The target was the ribonuclease P protein component from Actinomycetota.

Target sequence: MSLIGRLHYRRDFDNLRINGKKVKRGFLSVAFNPGDDFSDGVRVAFAIGRSVGGAVVRNRVKRRLREVFHQMINKQISIPSGDYLIRVFPGAENKSFTCLTQTLEKIVEDLRKDIGSRGY

Starting antibody Fv, with heavy (HC) and light (LC) chains each numbered sequentially: VH: EVQLVESGGGLVQPGGSLRLSCAASGFTFSLYKAHWVRQAPGQGLEWVAYINANNGYTSYADSVKGRFTISADTSKNTAYLQMNSLRAEDTAVYYCARITYLAGPKFYQKAIDYWGQGTLVTVSS VL: DIQMTQSPSSLSASVGDRVTITCRASQSNEYKFAWYQQKPGKAPKLLIYSATNLQSGVPSRFSGSRSGTDFTLTISSLQPEDFATYYCQQNDSDRRTITFGQGTKVEIK

Backbone model:
């Protein structure tokens, strides 16, 4: 029932990492693939190295970024449906929730611009 | 400007095979997905097949399962439809089609908005 | 799988008339529903997506609506350039297939 799903399979993760459309802003880099043409929704995966912190820190960053996606949906910000790989760089663990939100919203805006009104 | 150009249509005997191509150009986003939709003479539209080349997923209409295979070469921006065991009822204009993303309340919606000119396949004794 | 019944199969109308075309679906899925226009010898053109949203560049005389499993395309004041065949379309997300209606040919008197 969650509007924000998880990306579980190695194959899908690798395909997203290799072939996804990439957008980077500061401490976040996102690779994106559109979902299938028959359904809508967002699936999210994270790539967070130990340079960001220990497991507790990394899980906290994951949880906070998932919450940012949920808030964008609640604000009715139109999010391109598909698969997202969010790569997190050192420094993200120290950012305010507002900073995480602004950064991710700008990345989503960049993706919307690349997709355009008529697509690809 | 996005352009889709189908090729490979022609006359073929029942039981024969034919391979259609759909060359795409002018799109601004390199992720590749394609549909084939056909239209028998004087008849309505029938969706045939879909491919998402980014993850390899394909789907087919029941009428063509086991006989048609959709594929793509993303380096050439080209989709293909291999049609085997052709029947008279496969006679149609075959369109290549692609989606666009359109504004929606929670997510951008997806709809087929790009169509080629079509290529005619005639299956006749 | 999703079954669709589009009606009427054809109609004749005068310029200025209000024209209504209906698709009845076996399942309700307004977000996966679209309307297309096709002129002779041409590929289809997207008119309405998500049942009610007007595609960019389509005249405002076109509109889409839904009541339960009944989806309707309306042309509020028919113009000579609206001579065409119209198709509804719905996705089946579970089977990952697409179904089109049989089409409605609109002829202008």
């Amino acid at each position: 029932m969650s509007l924000i799903g998880r990306l579980h399979y190695r194959r899908d993760f690798d395909n997203l990492r290799i072939n996804g459309k990439k957008v980077k802003r500061g401490f976040l880099s996102v690779a994106f693939n559109p979902g299938d043409d028959f359904s809508d929704g967002v699936r999210v995966a994270f790539a967070i190295g130990r340079s960001v912190g220990g497991a507790v820190v990394r899980n906290r960053v994951k949880r906070r970024l998932r919450e940012v996606f949920h808030q964008m949906i609640n604000k009715q910000i139109s999010i391109p449906s598909g698969d997202y790989l969010i790569r997190v760089f050192p420094g993200a663990e120290n950012k305010s929730f507002t900073c995480l939100t602004q950064t991710l919203e700008k990345i989503v805006e960049d993706l919307r611009k690349d997709i355009g009104s008529r697509g690809y | 400007e996005v352009q889709l150009v189908e090729s490979g249509g022609g006359l073929v005997q029942p039981g024969g095979s034919l391979r259609l191509s759909c060359a795409a150009s002018g799109f601004t986003f390199s992720l590749y997905k394609a549909h084939w939709v056909r239209q028998a003479p004087g008849q309505g539209l029938e969706w045939v097949a879909y491919i998402n080349a980014n993850n390899g997923y394909t789907s087919y209409a029941d009428s063509v399962k086991g006989r048609f295979t959709i594929s793509a070469d993303t380096s050439k921006n080209t989709a293909y439809l291999q049609m085997n065991s052709l029947r008279a009822e496969d006679t149609a204009v075959y369109y290549c089609a692609r989606i666009t993303y359109l504004a929606g309340p929670k997510f951008y919606q997806k709809a087929i908005d790009y169509w080629g000119q079509g290529t005619l396949v005639t299956v006749s004794s | 799988d999703i079954q669709m019944t589009q009606s009427p199969s054809s109609l004749s109308a005068s310029v200025g008339d209000r024209v209504t075309i209906t698709c009845r679906a076996s399942q309700s899925n307004e977000y996966k529903f679209a309307w297309y226009q096709q002129k002779p010898g041409k590929a289809p053109k997207l008119l309405i997506y998500s049942a009610t949203n007007l595609q960019s560049g389509v005249p405002s005389r076109f509109s889409g609506s839904r009541s339960g499993t009944d989806f309707t395309l309306t042309i509020s004041s028919l113009q000579p350039e609206d001579f065409a065949t119209y198709y509804c379309q719905q996705n089946d997300s579970d089977r990952r297939t697409i179904t089109f209606g049989q089409g409605t040919k609109v002829e202008i008197k």

All structures and binding outcomes here were estimated computationally, and none was measured.

The first candidate combined HC Leu31Ile in CDR-H1 with LC Asn91Thr in CDR-L3, and it was predicted to bind more tightly than the starting design. That design had no reliable pose for comparison. In the candidate, LC Thr91 packed against target Phe38, while HC Ile31 made no consistent contact. The threonine methyl may suit the aromatic ring, but neither mutation was tested alone. Both entered the baseline.

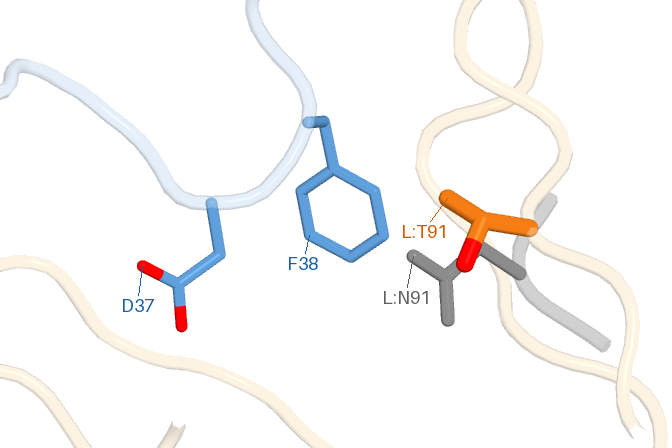
LC Asn91Thr near target Asp37 and Phe38, with the old side chain in gray, the new one in orange and target residues in blue. Here and below, any dashes link polar atoms that lie close in one sampled model; a bond that most other predictions lack is treated as absent in the text.

For HC Phe29Ala in CDR-H1, the predicted change in binding was an increase. The phenylalanine had rested against target Lys21 and Tyr120, whereas the alanine only grazed target Gly119. HC Asn54 and Phe107 also lost their packing on target Asn15 and Ser81, respectively. These losses did not explain the gain, though removing the ring may have let the loop settle differently. Ala29 was carried forward.

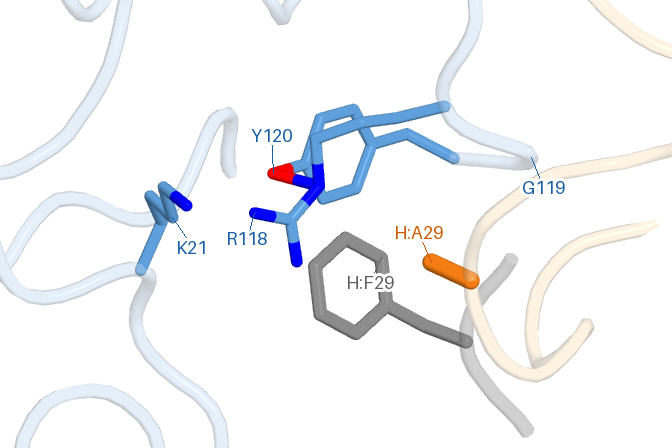
HC Phe29Ala with target Lys21, Arg118, Gly119 and Tyr120.

What HC Ile31Gln, Tyr32Phe and Pro105Arg did to predicted binding was leave it about the same. In CDR-H1, Gln31 gained packing on target Pro34 and Tyr120, while Phe32 lost the tyrosine's faint contacts with that patch. In CDR-H3, Arg105 found no lasting partner where proline had brushed target Gln76, and HC Tyr108 lost a backbone hydrogen bond to target Ser78. Gains and losses may have cancelled, and the baseline was kept.

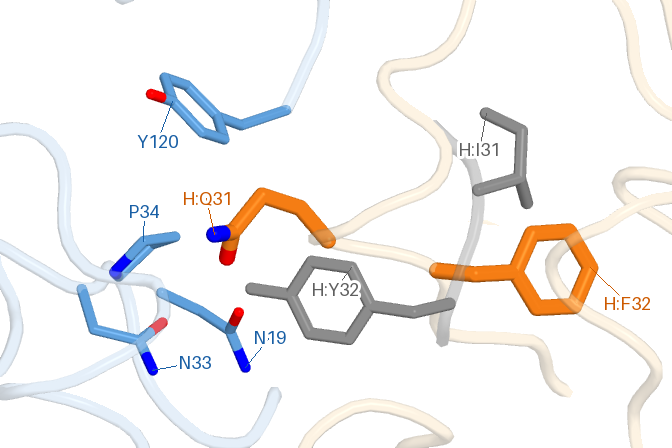
HC Ile31Gln and Tyr32Phe with target Asn19, Asn33, Pro34 and Tyr120, with the old binder laid onto the new pose.

HC Tyr50Thr and Lys106Phe, when placed in the baseline, shifted predicted binding unfavorably. Tyr50 in CDR-H2 had packed along target Asp36, Asp37 and Phe38, hydrogen-bonding to Asp36 and the Asp37 backbone. The shorter threonine reached only Phe38, and nearby HC Asn52 and Asn55 also lost hydrogen bonds to Asp36. In CDR-H3, Phe106 added packing on target Leu3 to that on Ile73 but lacked the lysine's main-chain hydrogen bond with target Ile79. Either site could have caused the decline, and neither mutation was retained.

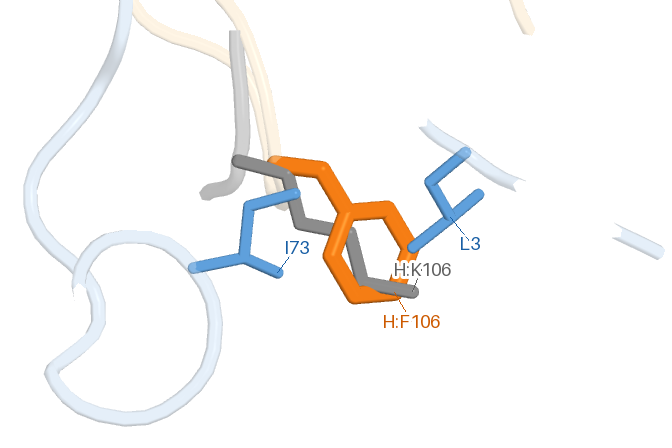
HC Lys106Phe with target Leu3 and Ile73.

As a result of HC Tyr50Leu, predicted affinity fell sharply. The candidate had no dependable pose, so its contacts could not be read. Leucine, like threonine, lacks the tyrosine's reach and flat ring, which suggested that the target's Asp36 to Phe38 loop favored a large aromatic partner here. Tyr50 stayed.

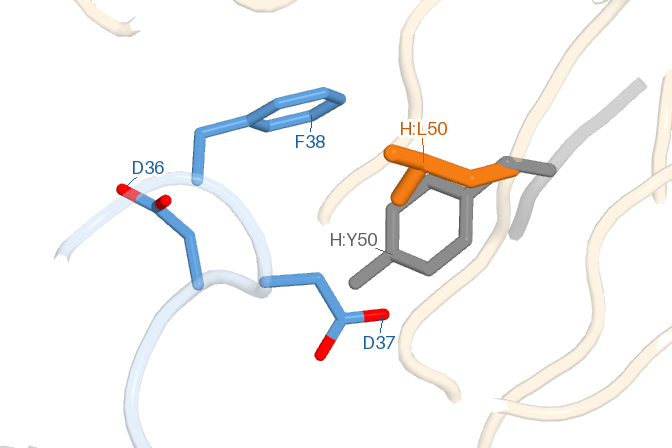
HC Tyr50Leu with target Asp36, Asp37 and Phe38.

HC Lys106Arg was evaluated next, and the resulting antibody was predicted to bind about as tightly as the baseline. Arginine preserved the packing on target Ile73 and the main-chain bond with Ile79, and it also reached Leu3. Both side chains offer a long aliphatic stem to this hydrophobic patch, which may explain their similar performance. The baseline kept lysine.

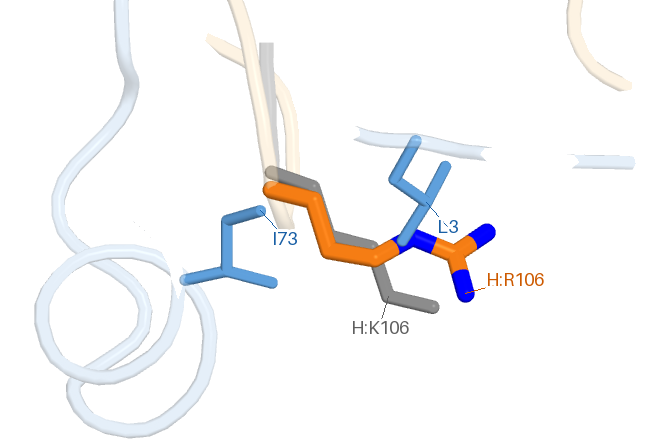
HC Lys106Arg with target Leu3 and Ile73.

With LC Ser93Tyr in CDR-L3, the computed change in binding was an increase. Serine had hydrogen-bonded to the backbone of target Phe38. Tyrosine instead lay along Phe38, Ser39 and Asp40 and hydrogen-bonded to Asp40. HC Lys110 gained a salt bridge to that aspartate and HC Thr28 a main-chain bond with target Gly119, although some CDR-H3 contacts with target Pro34 and Ser78 disappeared. Fuller engagement of the acidic loop plausibly outweighed those losses, and Tyr93 joined the baseline.

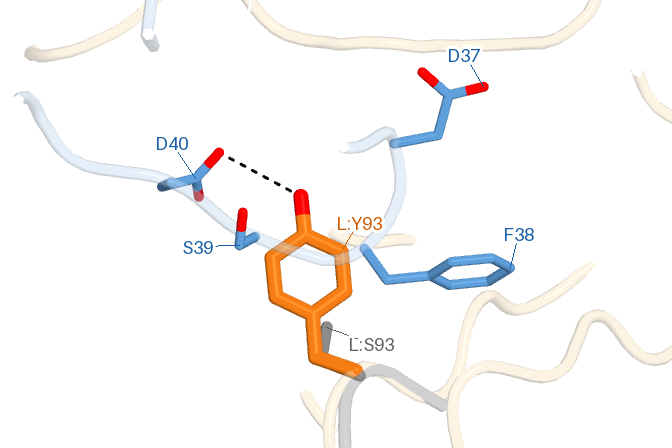
LC Ser93Tyr with target Asp37, Phe38, Ser39 and Asp40, with the old binder laid onto the new pose.

What HC Lys110Arg and LC Arg96Lys did to modelled binding was weaken it. In CDR-H3, Arg110 kept the salt bridge to target Asp40 and the hydrogen bonds to the Asp36 and Ser39 backbone, and added packing on Asp37. In CDR-L3, Lys96 packed on target Phe38 as arginine had. The local contacts thus offered little explanation, but elsewhere HC Thr28 lost its bond with target Gly119 and HC Tyr108 left target Pro80. Both mutations were discarded.

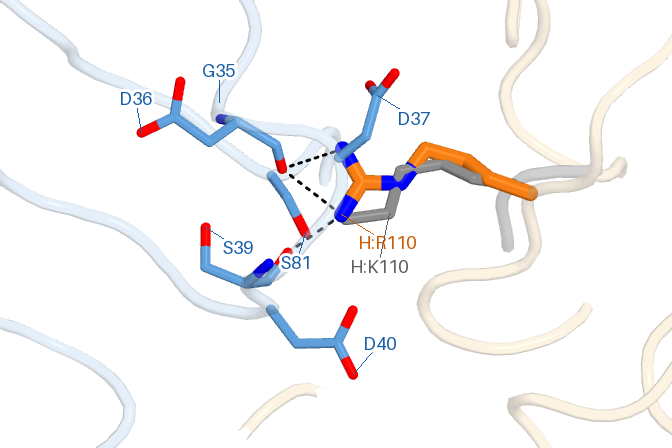
HC Lys110Arg with target Gly35, Asp36, Asp37, Ser39, Asp40 and Ser81.

HC Lys33Gln, Asn52Arg and Asn55Lys, when introduced into the baseline, shifted predicted binding strongly for the worse. Gln33 in CDR-H1 still hydrogen-bonded to the target backbone but could not replace the lysine's salt bridge to Asp37. In CDR-H2, both asparagines had hydrogen-bonded to target Asp36. Arg52 instead formed salt bridges with target Asp12 and Asp83 while sitting close to the like-charged Arg43, and Lys55 rested against target Arg11. Removing a positive charge from the acidic loop and adding others near arginines may both have hurt. The baseline was unchanged.

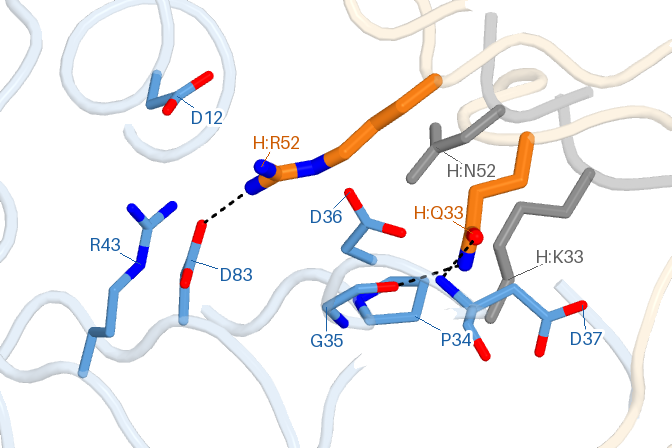
HC Lys33Gln and Asn52Arg with target Asp12, Pro34, Gly35, Asp36, Asp37, Arg43 and Asp83.

As a result of HC Ala29Met and LC Tyr93Met, predicted affinity was reduced. Met29 added target Pro34 to the Tyr120 contact that alanine made in this baseline. Met93 still covered target Phe38 and Ser39 but lost both the packing and the hydrogen bond at Asp40. HC Thr28 again lost its bond with target Gly119. The decline was consistent with position 29 preferring a small residue, though the loss at Asp40 could also account for it. Neither mutation was adopted.

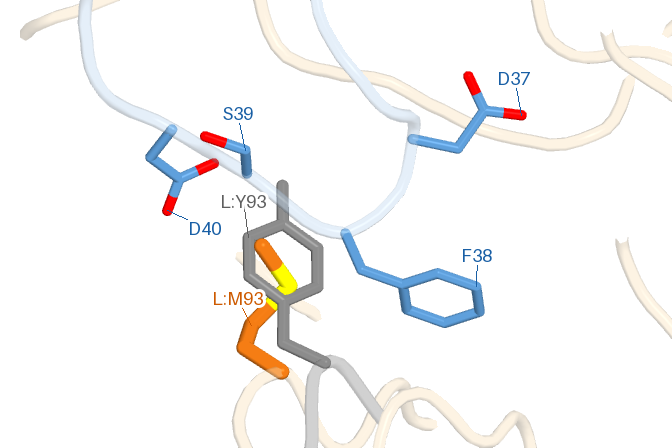
LC Tyr93Met with target Asp37, Phe38, Ser39 and Asp40.

Another candidate carried HC Ile99Pro, HC Tyr101Ile and LC Tyr93Met, and it was predicted to bind far more loosely than the baseline. No credible pose emerged. In the baseline's CDR-H3, Ile99 had packed on target Asp37 and Tyr101 on target Ile115, while LC Tyr93 engaged Phe38 through Asp40. Proline restricts the backbone and may have distorted CDR-H3, but its effect could not be separated from the others. The baseline stood.

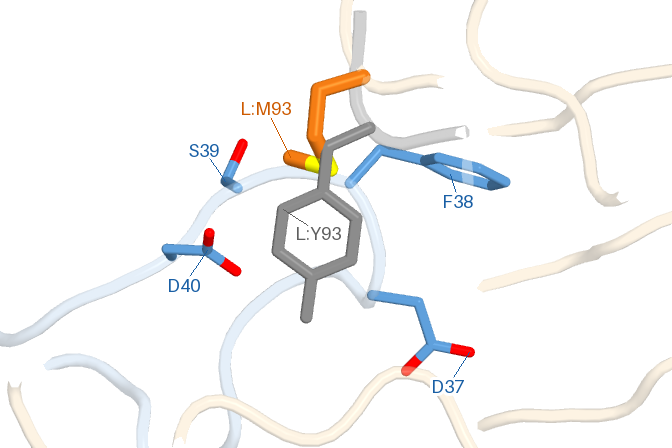
LC Tyr93Met with target Asp37, Phe38, Ser39 and Asp40.

For HC Tyr114Arg at the end of CDR-H3, the expected change in binding was a decrease. Both residues made only glancing contact with target Arg118, but the mutation put a positive charge near it. HC Thr28 and Ala29 also lost their contacts with target Gly119 and Tyr120. Repulsion may have loosened the hold on the target's C-terminal tail, despite new contacts by HC Tyr50 and Tyr101. Tyr114 was kept.

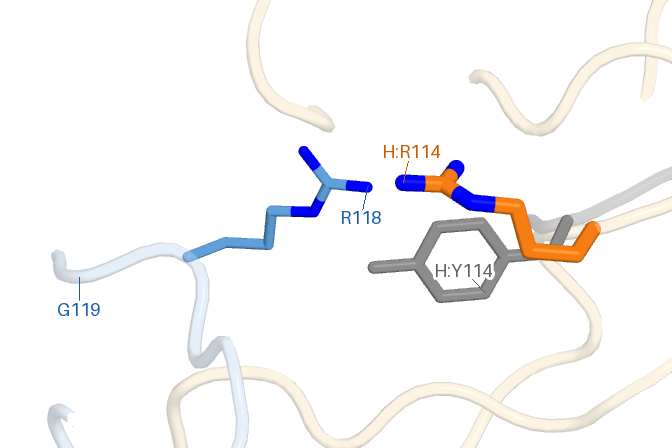
HC Tyr114Arg with target Arg118 and Gly119.

What HC Tyr101Gln, HC Lys106Arg and LC Tyr93Ser did to predicted binding was strengthen it. Gln101 kept the packing on target Ile115, and also packed on Ser81 and hydrogen-bonded to its backbone. Arg106 again reached target Leu3. The restored LC Ser93 touched target Phe38 and Ser39 but not Asp40, which HC Gln109 now contacted. HC Phe107 gained packing on target Val42 and HC Tyr108 a backbone bond to Ser81, while HC Tyr50 and Asn52 lost hydrogen bonds to Asp36 and HC Thr28 its bond with Gly119.

Earlier, Arg106 alone had been neutral and Tyr93 had outperformed serine, so Gln101 was a plausible contributor, though it was never isolated. All three mutations passed into the baseline.

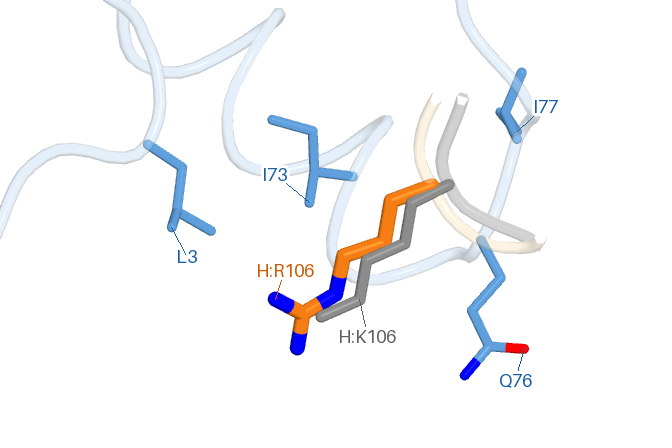
HC Lys106Arg with target Leu3, Ile73, Gln76 and Ile77.

HC Ile99Val, Phe107Tyr and Tyr108Phe, when placed in this baseline's CDR-H3, shifted computed binding very unfavorably. Val99 still packed on target Asp37, but the pose moved. Tyr107 kept target Ile73 and reached Leu3 while losing Gly41 and Val42. Phe108 kept target Pro80 and Ser81 and touched Asp40, but it lost Ser78, Arg112, Ile115 and the backbone bonds to Ile79 and Ser81. HC Gln101 lost its contacts too. CDR-H2 regained hydrogen bonds to target Asp36, apparently without compensating for the unseated CDR-H3. The candidate was dropped.

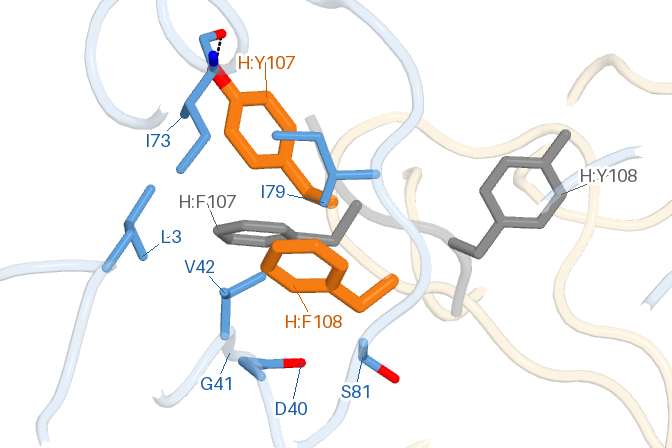
HC Tyr108Phe and Phe107Tyr with target Leu3, Asp40, Gly41, Val42, Ile73, Ile79 and Ser81.

As a result of HC Arg106Lys, LC Ser50Gln and LC Asp92Gly, predicted affinity dropped steeply, and no reliable pose remained. Arg106 had engaged target Leu3, Ile73 and Ile79, whereas Ser50 in CDR-L2 and Asp92 in CDR-L3 had only skimmed target Asp40 and Phe38, respectively. Since lysine had been tolerated at 106 earlier, the LC mutations seemed likelier causes, perhaps through crowding by glutamine or added flexibility from glycine. None was carried forward.

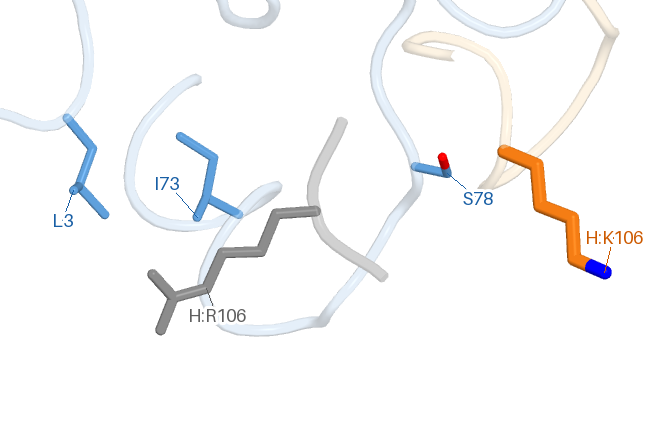
HC Arg106Lys with target Leu3, Ile73 and Ser78, with the variant laid onto the earlier design's pose.

The best design overall differed from the start by HC Phe29Ala, Leu31Ile, Tyr101Gln and Lys106Arg and LC Asn91Thr. It was predicted to bind far better than the start, with a moderately confident interface.

Final sequence: VH: EVQLVESGGGLVQPGGSLRLSCAASGFTASIYKAHWVRQAPGQGLEWVAYINANNGYTSYADSVKGRFTISADTSKNTAYLQMNSLRAEDTAVYYCARITQLAGPRFYQKAIDYWGQGTLVTVSS VL: DIQMTQSPSSLSASVGDRVTITCRASQSNEYKFAWYQQKPGKAPKLLIYSATNLQSGVPSRFSGSRSGTDFTLTISSLQPEDFATYYCQQTDSDRRTITFGQGTKVEIK

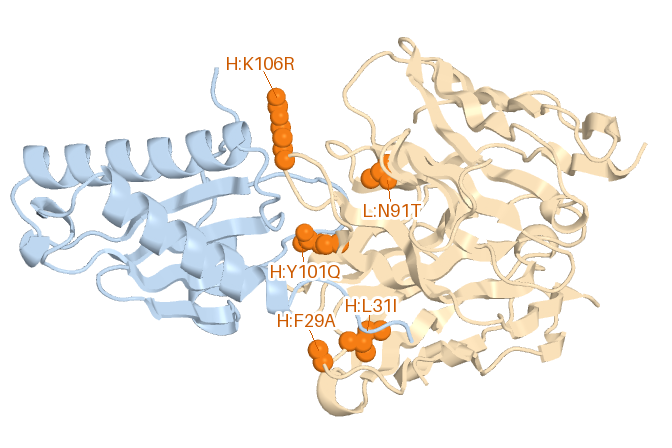
The whole final complex, with the target in pale blue, the binder in pale orange and side chains that differ from the start as orange spheres.

The predictions favored a binder that gripped two main regions. The target's acidic Asp36 to Asp40 loop suited positive side chains, with HC Lys33 at Asp37, LC Arg96 at Asp36, and LC Lys32 and HC Lys110 around Asp40. Its Phe38 was enclosed by HC His35, Trp47 and Tyr50 and LC Thr91, Ser93, Arg96 and Ile98. Tyrosine was preferred at HC 50, even though its hydrogen bond to Asp36 proved dispensable, while LC 93 accepted serine or tyrosine depending on context.

The second region, target Ile79 to Ser81 with nearby Leu3, Val42, Ile73 and Ile115, suited backbone hydrogen bonds and packing from CDR-H3. There the predictions favored polar Gln101, a long lysine or arginine at 106, and the aromatic pair Phe107 and Tyr108. Near the target's tail they favored a small HC 29 and tyrosine at HC 114.

They disfavored smaller residues at HC 50 and positive charge near target Arg118. More tentatively, because these mutations came in groups, they also disfavored neutralizing HC Lys33, adding positive charge near target Arg11 and Arg43, placing proline at HC 99 or glycine at LC 92, and exchanging the aromatics at HC 107 and 108.